The target was a putative mismatch repair protein, with this sequence: MEGYYEIKDKHPDYLLIFRKADFCEMYANDAAIASKVLNIDIRKQTHGHGQTLLMIRFPCNELDNHLTKLIRSGIRVALCE

The starting binder was an antibody Fv: VH: QVQLQESGPGLVKPSETLSLTCTVSGFSISDYALHWVRQAPGKGLEWLGVIQYKGTTYYNTPFTSRLTISVDTSKNQFSLKLSSVTAADTAVYYCARLNGDYFDHWGQGTLVTVSS VL: EIVLTQSPDFQSVTPKEKVTITCRASQSVDDNVHWYQQKPDQSPKLLIKHADVLESGIPSRFSGSGSGTDFTLTINSLEAEDAATYYCQQGESYPFTFGQGTKLEIK

Co-folded model of the target and the binder:
């Protein structure tokens, strides 16, 4: 999560997709936007210090398909580790 | 209305290939991965594998040498082939749609019996 | 692979009673556990997603809890139509796995 805000501050116009082993995750406002575009249920997850953030999660083998939909919707996307 | 429907022969002889089709409607196959799950009579659920609409697959380890999952995007159809079947492959076969990491819709299932 | 162990394997329950079913994962799966109901001769039906989120259209007598390795499905005031087999499923990593199932019968 700390890495999310650091990268987001440098690239505020990008939606960030993080790879976590077999799954990809998106957070906060990026998750809200992507949830609508991809038809993936948004969820709330509690992180450090009791803060609750929006999140979506999907298998990384779906990434190419989802990335295509996001780009076709006019959204700039960055892939993060 | 989201619908998934399995179809195929209900009886297959040992050593032959089991072949099933899942026809989908009410959603775009470009939006969702399709999974196959089976259930032997009186037993639990066993995940077989997944396909993306562009053809990328992932198979559960015990099935990697025998299982082929494919897609025909022009027909909204997904197919499962399981080669060299034995009586242990007798099961109800389901196709299911993944949302994130859970299955939000399942087909009705089709029983396949492997018997001489 | 992640093994899910459900308890009990079966339970005979009096109507209107509270039922608790557990699912234990062999390693942490965060909240990526989902619950399905399967009635005789039917396909599985999603009840609970992400450990504690009720699927739309599911009666409020169903609830879920847990995180990490220990998860619980609760049916408050059991009804006759709840006689079914219940499965947990982990979505943490491939291959997806299911618990062995818990069969509920009505006395």
């Amino acid at each position: 999560m700390e890495g999310y805000y650091e990268i987001k501050d440098k690239h505020p116009d990008y939606l960030l997709i993080f790879r976590k082993a077999d799954f990809c995750e998106m957070y906060a406002n990026d998750a809200a936007i992507a949830s609508k575009v991809l038809n993936i249920d948004i969820r709330k997850q509690t992180h450090g210090h009791g803060q609750t953030l929006l999140m979506i999660r999907f298998p990384c083998n779906e990434l190419d398909n989802h990335l295509t939909k996001l780009i076709r919707s006019g959204i700039r996307v960055a892939l993060c580790e | 209305q989201v619908q998934l429907q399995e179809s195929g022969p209900g009886l297959v002889k040992p050593s032959e290939t089991l072949s099933l089709t899942c026809t989908v409607s009410g959603f775009s196959i470009s939006d969702y991965a399709l999974h196959w799950v089976r259930q032997a009579p009186g037993k639990g659920l066993e995940w077989l594998g997944v396909i993306q609409y562009k053809g990328t697959t992932y198979y559960n380890t015990p099935f990697t040498s025998r299982l082929t999952i494919s897609v025909d995007t022009s027909k909204n159809q997904f197919s499962l082939k399981l080669s060299s079947v034995t009586a242990a492959d007798t099961a109800v076969y389901y196709c299911a749609r993944l949302n994130g990491d859970y299955f939000d819709h399942w087909g009705q299932g089709t029983l396949v019996t492997v018997s001489s | 692979e992640i093994v899910l162990t459900q308890s009990p394997d079966f339970q005979s329950v009096t109507p209107k009673e509270k039922v608790t079913i557990t699912c234990r994962a062999s390693q942490s799966v965060d909240d990526n556990v989902h619950w399905y109901q399967q009635k005789p001769d039917q396909s599985p039906k999603l009840l609970i997603k992400h450990a504690d989120v009720l699927e739309s259209g599911i009666p409020s007598r169903f609830s879920g809890s847990g995180s990490g390795t220990d998860f619980t499905l609760t049916i408050n005031s059991l009804e006759a139509e709840d006689a079914a087999t219940y499965y947990c499923q982990q979505g943490e990593s491939y291959p997806f796995t299911f618990g062995q199932g818990t069969k509920l019968e009505i006395k």

All structures and binding effects described here were computed rather than measured, so however reasonable they seem, they remain predictions.

We began with L:D31S, in CDR-L1. (H: and L: mark the binder's heavy and light chains, each numbered sequentially, and target residues have no prefix.) The original aspartate formed a salt bridge with R43. Predicted binding was essentially unchanged, and the starting design remained the baseline, our running best. The serine only grazed R43, which suggests that this salt bridge contributed little on balance.

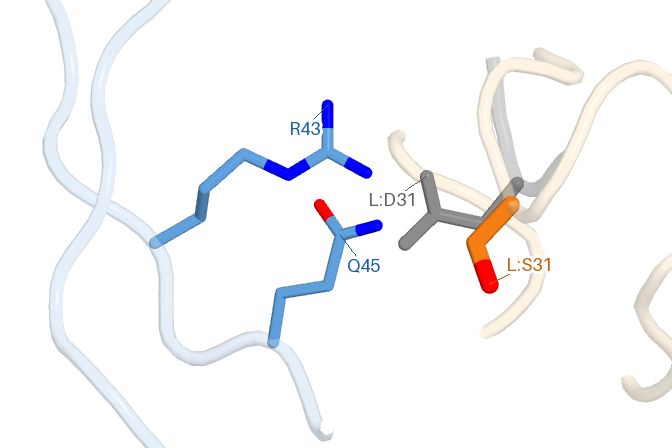
L:D31S is shown near R43 and Q45, with the old side chain in gray, the new one in orange and target residues in blue. Dashes in these pictures mark polar contacts in a single prediction; the text counts only contacts that most of the models share.

The next variant carried L:S93Y, in CDR-L3, where the serine made only faint contact with D22 and F23. It came out behind in the prediction. The tyrosine could not be placed reliably, so we had no contacts to explain the result.

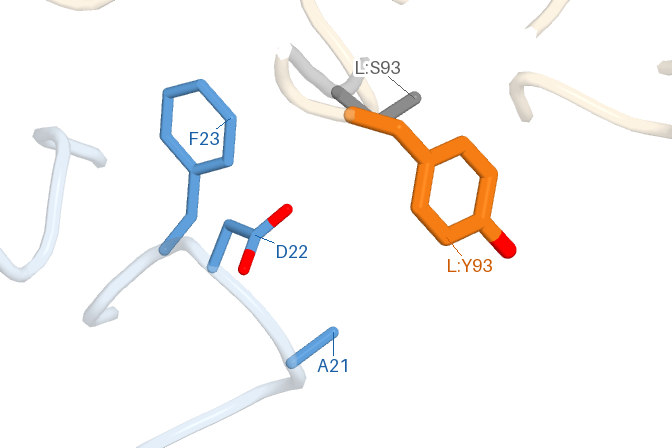
L:S93Y is shown beside target residues A21, D22 and F23.

On the heavy chain, H:V50I added a carbon to a CDR-H2 valine that just reached N61. The mutation was computed to be unfavorable. There may have been little spare room, but the modelled position of the isoleucine was too uncertain to tell.

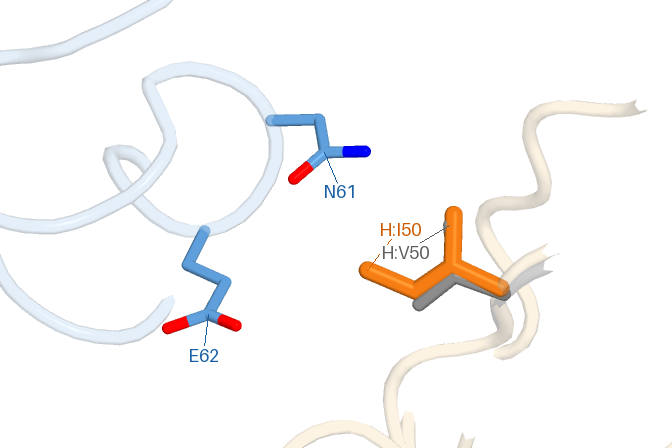
H:V50I is shown with target residues N61 and E62.

In CDR-H3, H:N99R replaced an asparagine that rested against D41 and hydrogen-bonded to its backbone. Predicted binding was improved, and this variant became the baseline. The arginine formed a salt bridge with D41 and a hydrogen bond to the backbone of N39, while L:Y94 settled against D22. Some contacts were lost: the hydrogen bonds from H:S30 to K69 and from H:Y53 to N65, and the packing of L:N32 against R57. A long, positive side chain that could reach both the carboxylate and the nearby backbone apparently outweighed those losses.

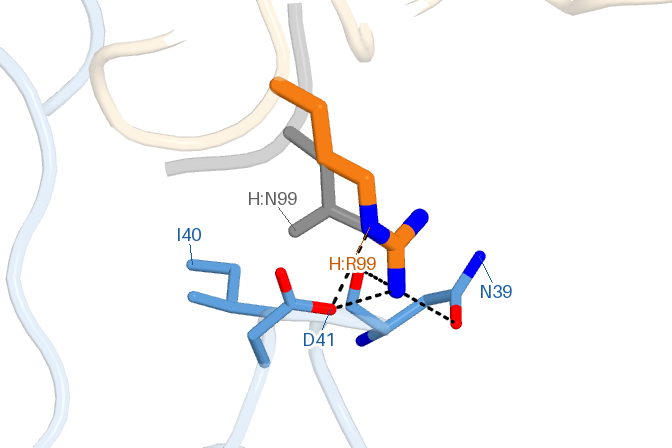
H:N99R is shown along target residues N39, I40 and D41.

Back in CDR-H2, H:Q52N shortened a glutamine that lay against N61 in this baseline. The variant came out ahead in the prediction, so the mutation was carried forward with H:N99R. The asparagine kept that packing and added a hydrogen bond to the backbone of N61. Being one methylene shorter probably put the same amide group at a better distance from the target's helix.

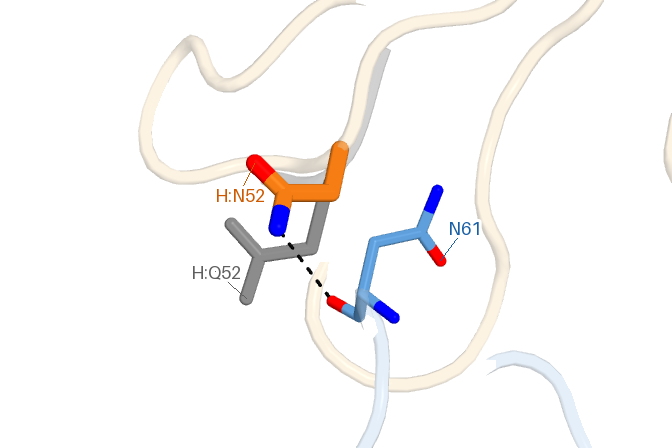
H:Q52N is shown next to target residue N61.

L:D31F then put an aromatic ring in place of the CDR-L1 aspartate that paired with R43. Predicted binding was sharply reduced. The phenylalanine leaned on Q45 and the salt bridge was gone, although contacts appeared elsewhere with E62, P59 and D41. Since serine had given up the same bridge at no clear cost, the likelier problem was a bulky, nonpolar ring in polar surroundings.

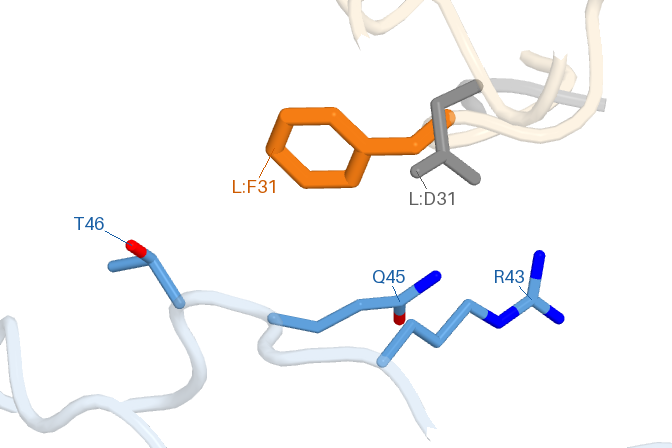
L:D31F is shown with target residues R43, Q45 and T46.

One position along, L:N32R replaced an asparagine that hydrogen-bonded to R43. This was computed to be strongly unfavorable. The arginine found a salt bridge with E25, but it lost the bond to R43 and pressed against the positive R57. Repulsion from this arginine-rich stretch of the target's strands probably cost more than the new bridge returned.

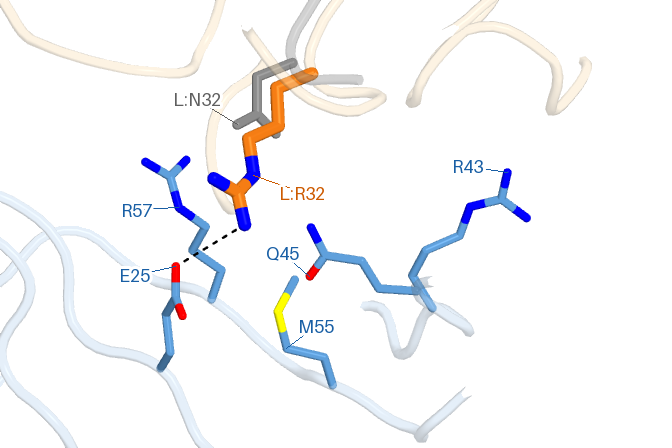
L:N32R is shown among target residues E25, R43, Q45, M55 and R57.

In CDR-H1, H:Y32W enlarged a tyrosine that only brushed E62. In the prediction, the variant fell behind the baseline. The tryptophan made no lasting contact with the target, and D41 lost its salt bridge with H:R99 while gaining one with L:K49. The larger ring may have disturbed CDR-H3 without contributing anything itself.

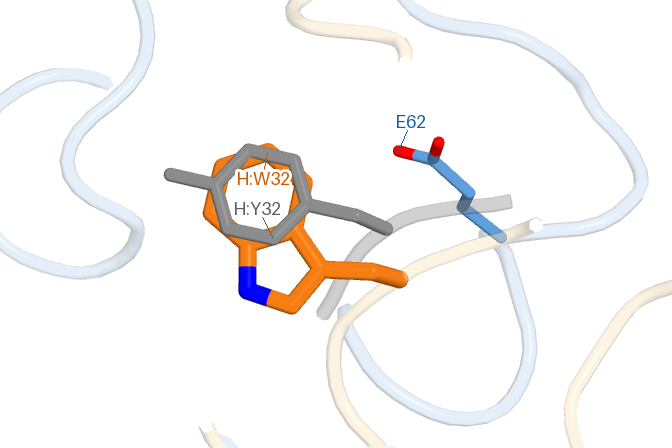
H:Y32W is shown with target residue E62.

H:R99N restored the original asparagine in place of the arginine that held D41 and the N39 backbone. It came out far behind in the prediction. The asparagine scarcely reached D41, and H:N52 no longer packed against N61. New contacts from H:L98, L:K49 and L:H50 did not compensate, which supported reading the arginine as an anchor.

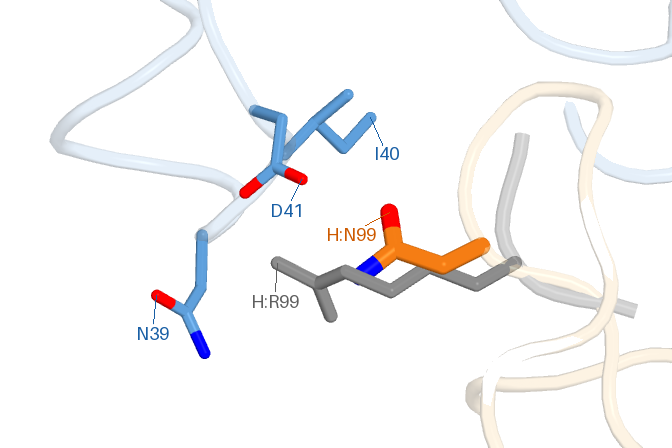
H:R99N is shown beside target residues N39, I40 and D41.

Further along CDR-H3, H:Y102R exchanged a tyrosine that hydrogen-bonded to D41. Predicted binding was reduced, even though both the new arginine and L:K49 formed salt bridges with D41. With H:R99 already paired to that carboxylate, more positive charge may have been a poor trade for a neutral ring that donated a hydrogen bond.

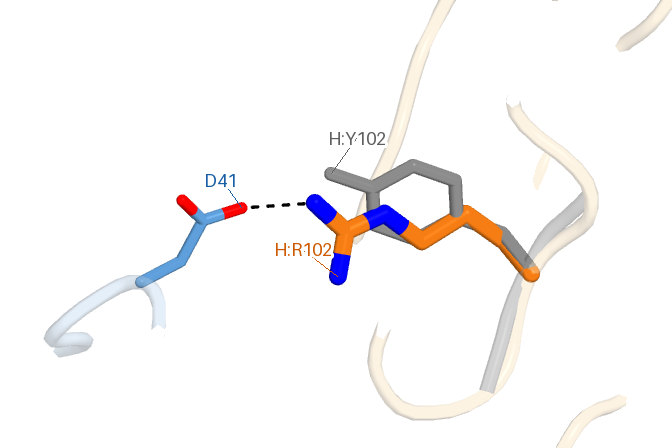
H:Y102R is shown with target residue D41.

With H:R99G, the side chain that engaged N39 and D41 was removed altogether. The mutation was computed to be highly unfavorable. Glycine kept no stable contact with the target, and gains by H:L98 at P59 and L:K49 at D41 did not make up for it. As with asparagine, the missing reach and charge were the likely cause.

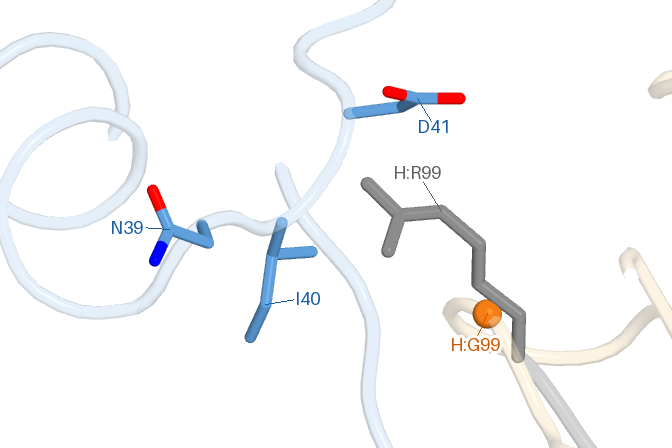
H:R99G is shown near target residues N39, I40 and D41.

H:Y102D placed an acid where the tyrosine had hydrogen-bonded to D41. This variant ended up well behind in the prediction. The aspartate found no steady partner on the target, and despite some gains elsewhere, H:R99 lost its bond to the N39 backbone. Both charged replacements had sacrificed the tyrosine, and repulsion from D41 may explain why the negative one fared worse.

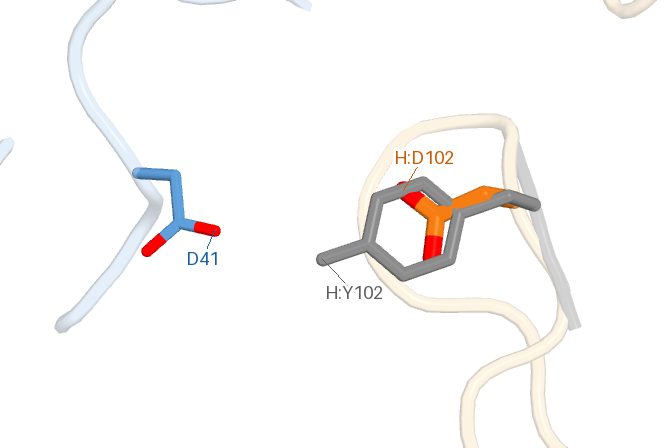
H:Y102D is shown with target residue D41.

In CDR-H1, H:A33T changed an alanine that lightly touched N61 and E62. It was computed to be favorable and joined the baseline. The threonine packed against E62 and hydrogen-bonded to it through both side chain and backbone. Elsewhere, H:L98 met P59, H:Y102 packed against D41, and L:K49 bridged to D41. Several of these contacts, including the backbone bond, had also appeared in rejected variants, so threonine's own hydroxyl and added bulk were the more persuasive explanation.

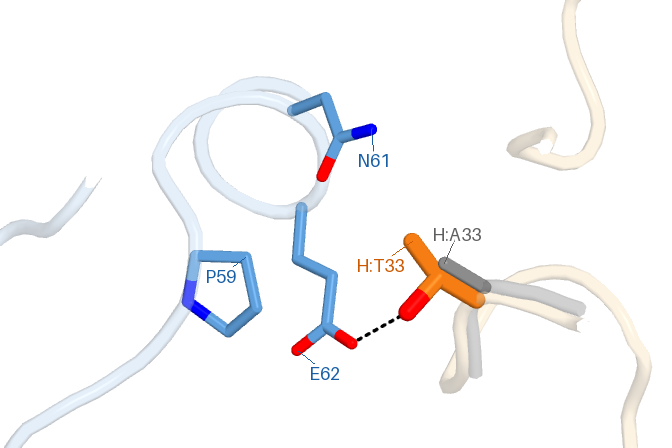
H:A33T is shown beside target residues P59, N61 and E62.

On that baseline, H:R99D reversed the charge of the residue bonded to D41 and the N39 backbone. Predicted binding was greatly reduced. The aspartate lost both interactions and sat close to the negative D41, while H:D101 and H:Y102 lost their packing against F23 and D41, respectively. Repulsion probably compounded the loss of the arginine and unsettled the loop.

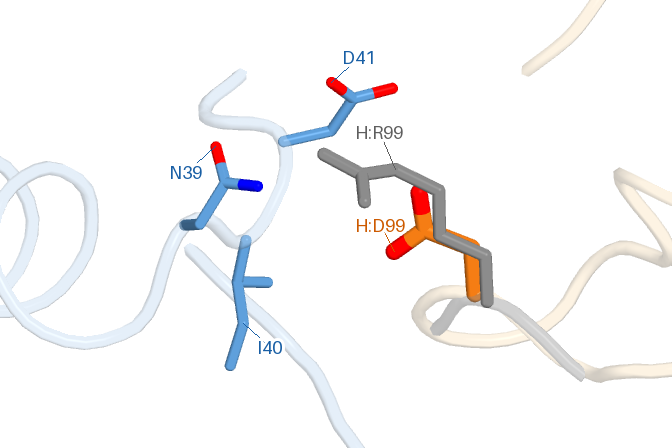
H:R99D is shown with target residues N39, I40 and D41.

H:N52G stripped away the CDR-H2 side chain that lay against N61 and bonded to its backbone. The variant came out behind in the prediction. Glycine hardly touched N61, the salt bridge from H:K54 to D64 disappeared, and H:D101 came away from F23. New contacts with P59, D22 and R43 did not offset this. Asparagine seemed to have the length this site needed, since neither glutamine nor glycine made its backbone bond.

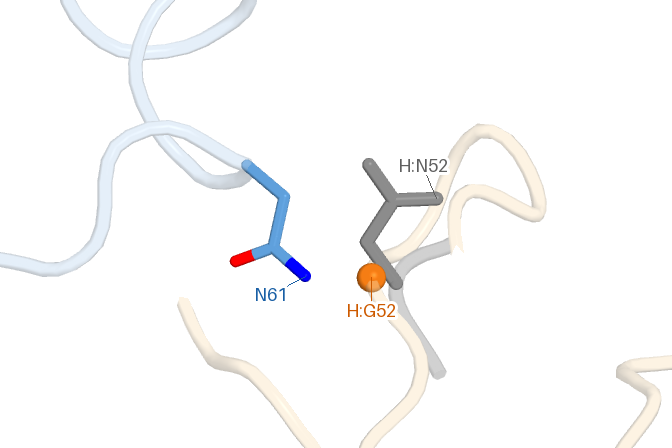
H:N52G is shown next to target residue N61.

The best design overall therefore combined H:A33T, H:Q52N and H:N99R with an unchanged light chain. It came out far ahead of the start in the prediction, and its interface was modelled with confidence.

Its sequence was: VH: QVQLQESGPGLVKPSETLSLTCTVSGFSISDYTLHWVRQAPGKGLEWLGVINYKGTTYYNTPFTSRLTISVDTSKNQFSLKLSSVTAADTAVYYCARLRGDYFDHWGQGTLVTVSS VL: EIVLTQSPDFQSVTPKEKVTITCRASQSVDDNVHWYQQKPDQSPKLLIKHADVLESGIPSRFSGSGSGTDFTLTINSLEAEDAATYYCQQGESYPFTFGQGTKLEIK

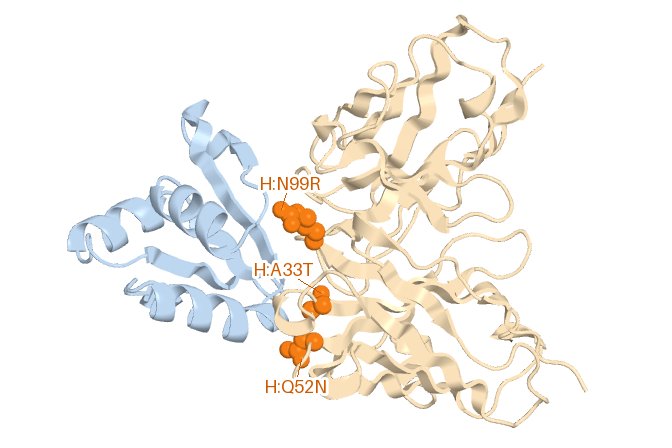
The whole final complex is shown with the target in pale blue, the binder in pale orange and the side chains that differ from the start as orange spheres.

So what did this target want from a binder? At the loop containing N39 and D41, the predictions favored a long, positive side chain, H:R99, supported by the neutral aromatic donor H:Y102 and the framework's L:K49. At the helix, they favored compact polar residues, H:N52 for the N61 backbone and H:T33 for E62.

The rest of the modelled interface was largely untested. Complementary charges paired H:D31 with K69, H:K54 with D64 and H:D101 with R57, while L:Y94 and L:F96 covered F23 and H:L98 lay against P59. Near R43, small polar residues suited the predictions, with serine an acceptable substitute for L:D31.

The predictions argued against an acid facing D41, an arginine in place of H:Y102 or L:N32, and extra bulk at L:D31, L:S93, H:Y32 or H:V50. They favored side chains whose length and charge matched a specific partner on the target, and a new salt bridge alone was no guarantee of that.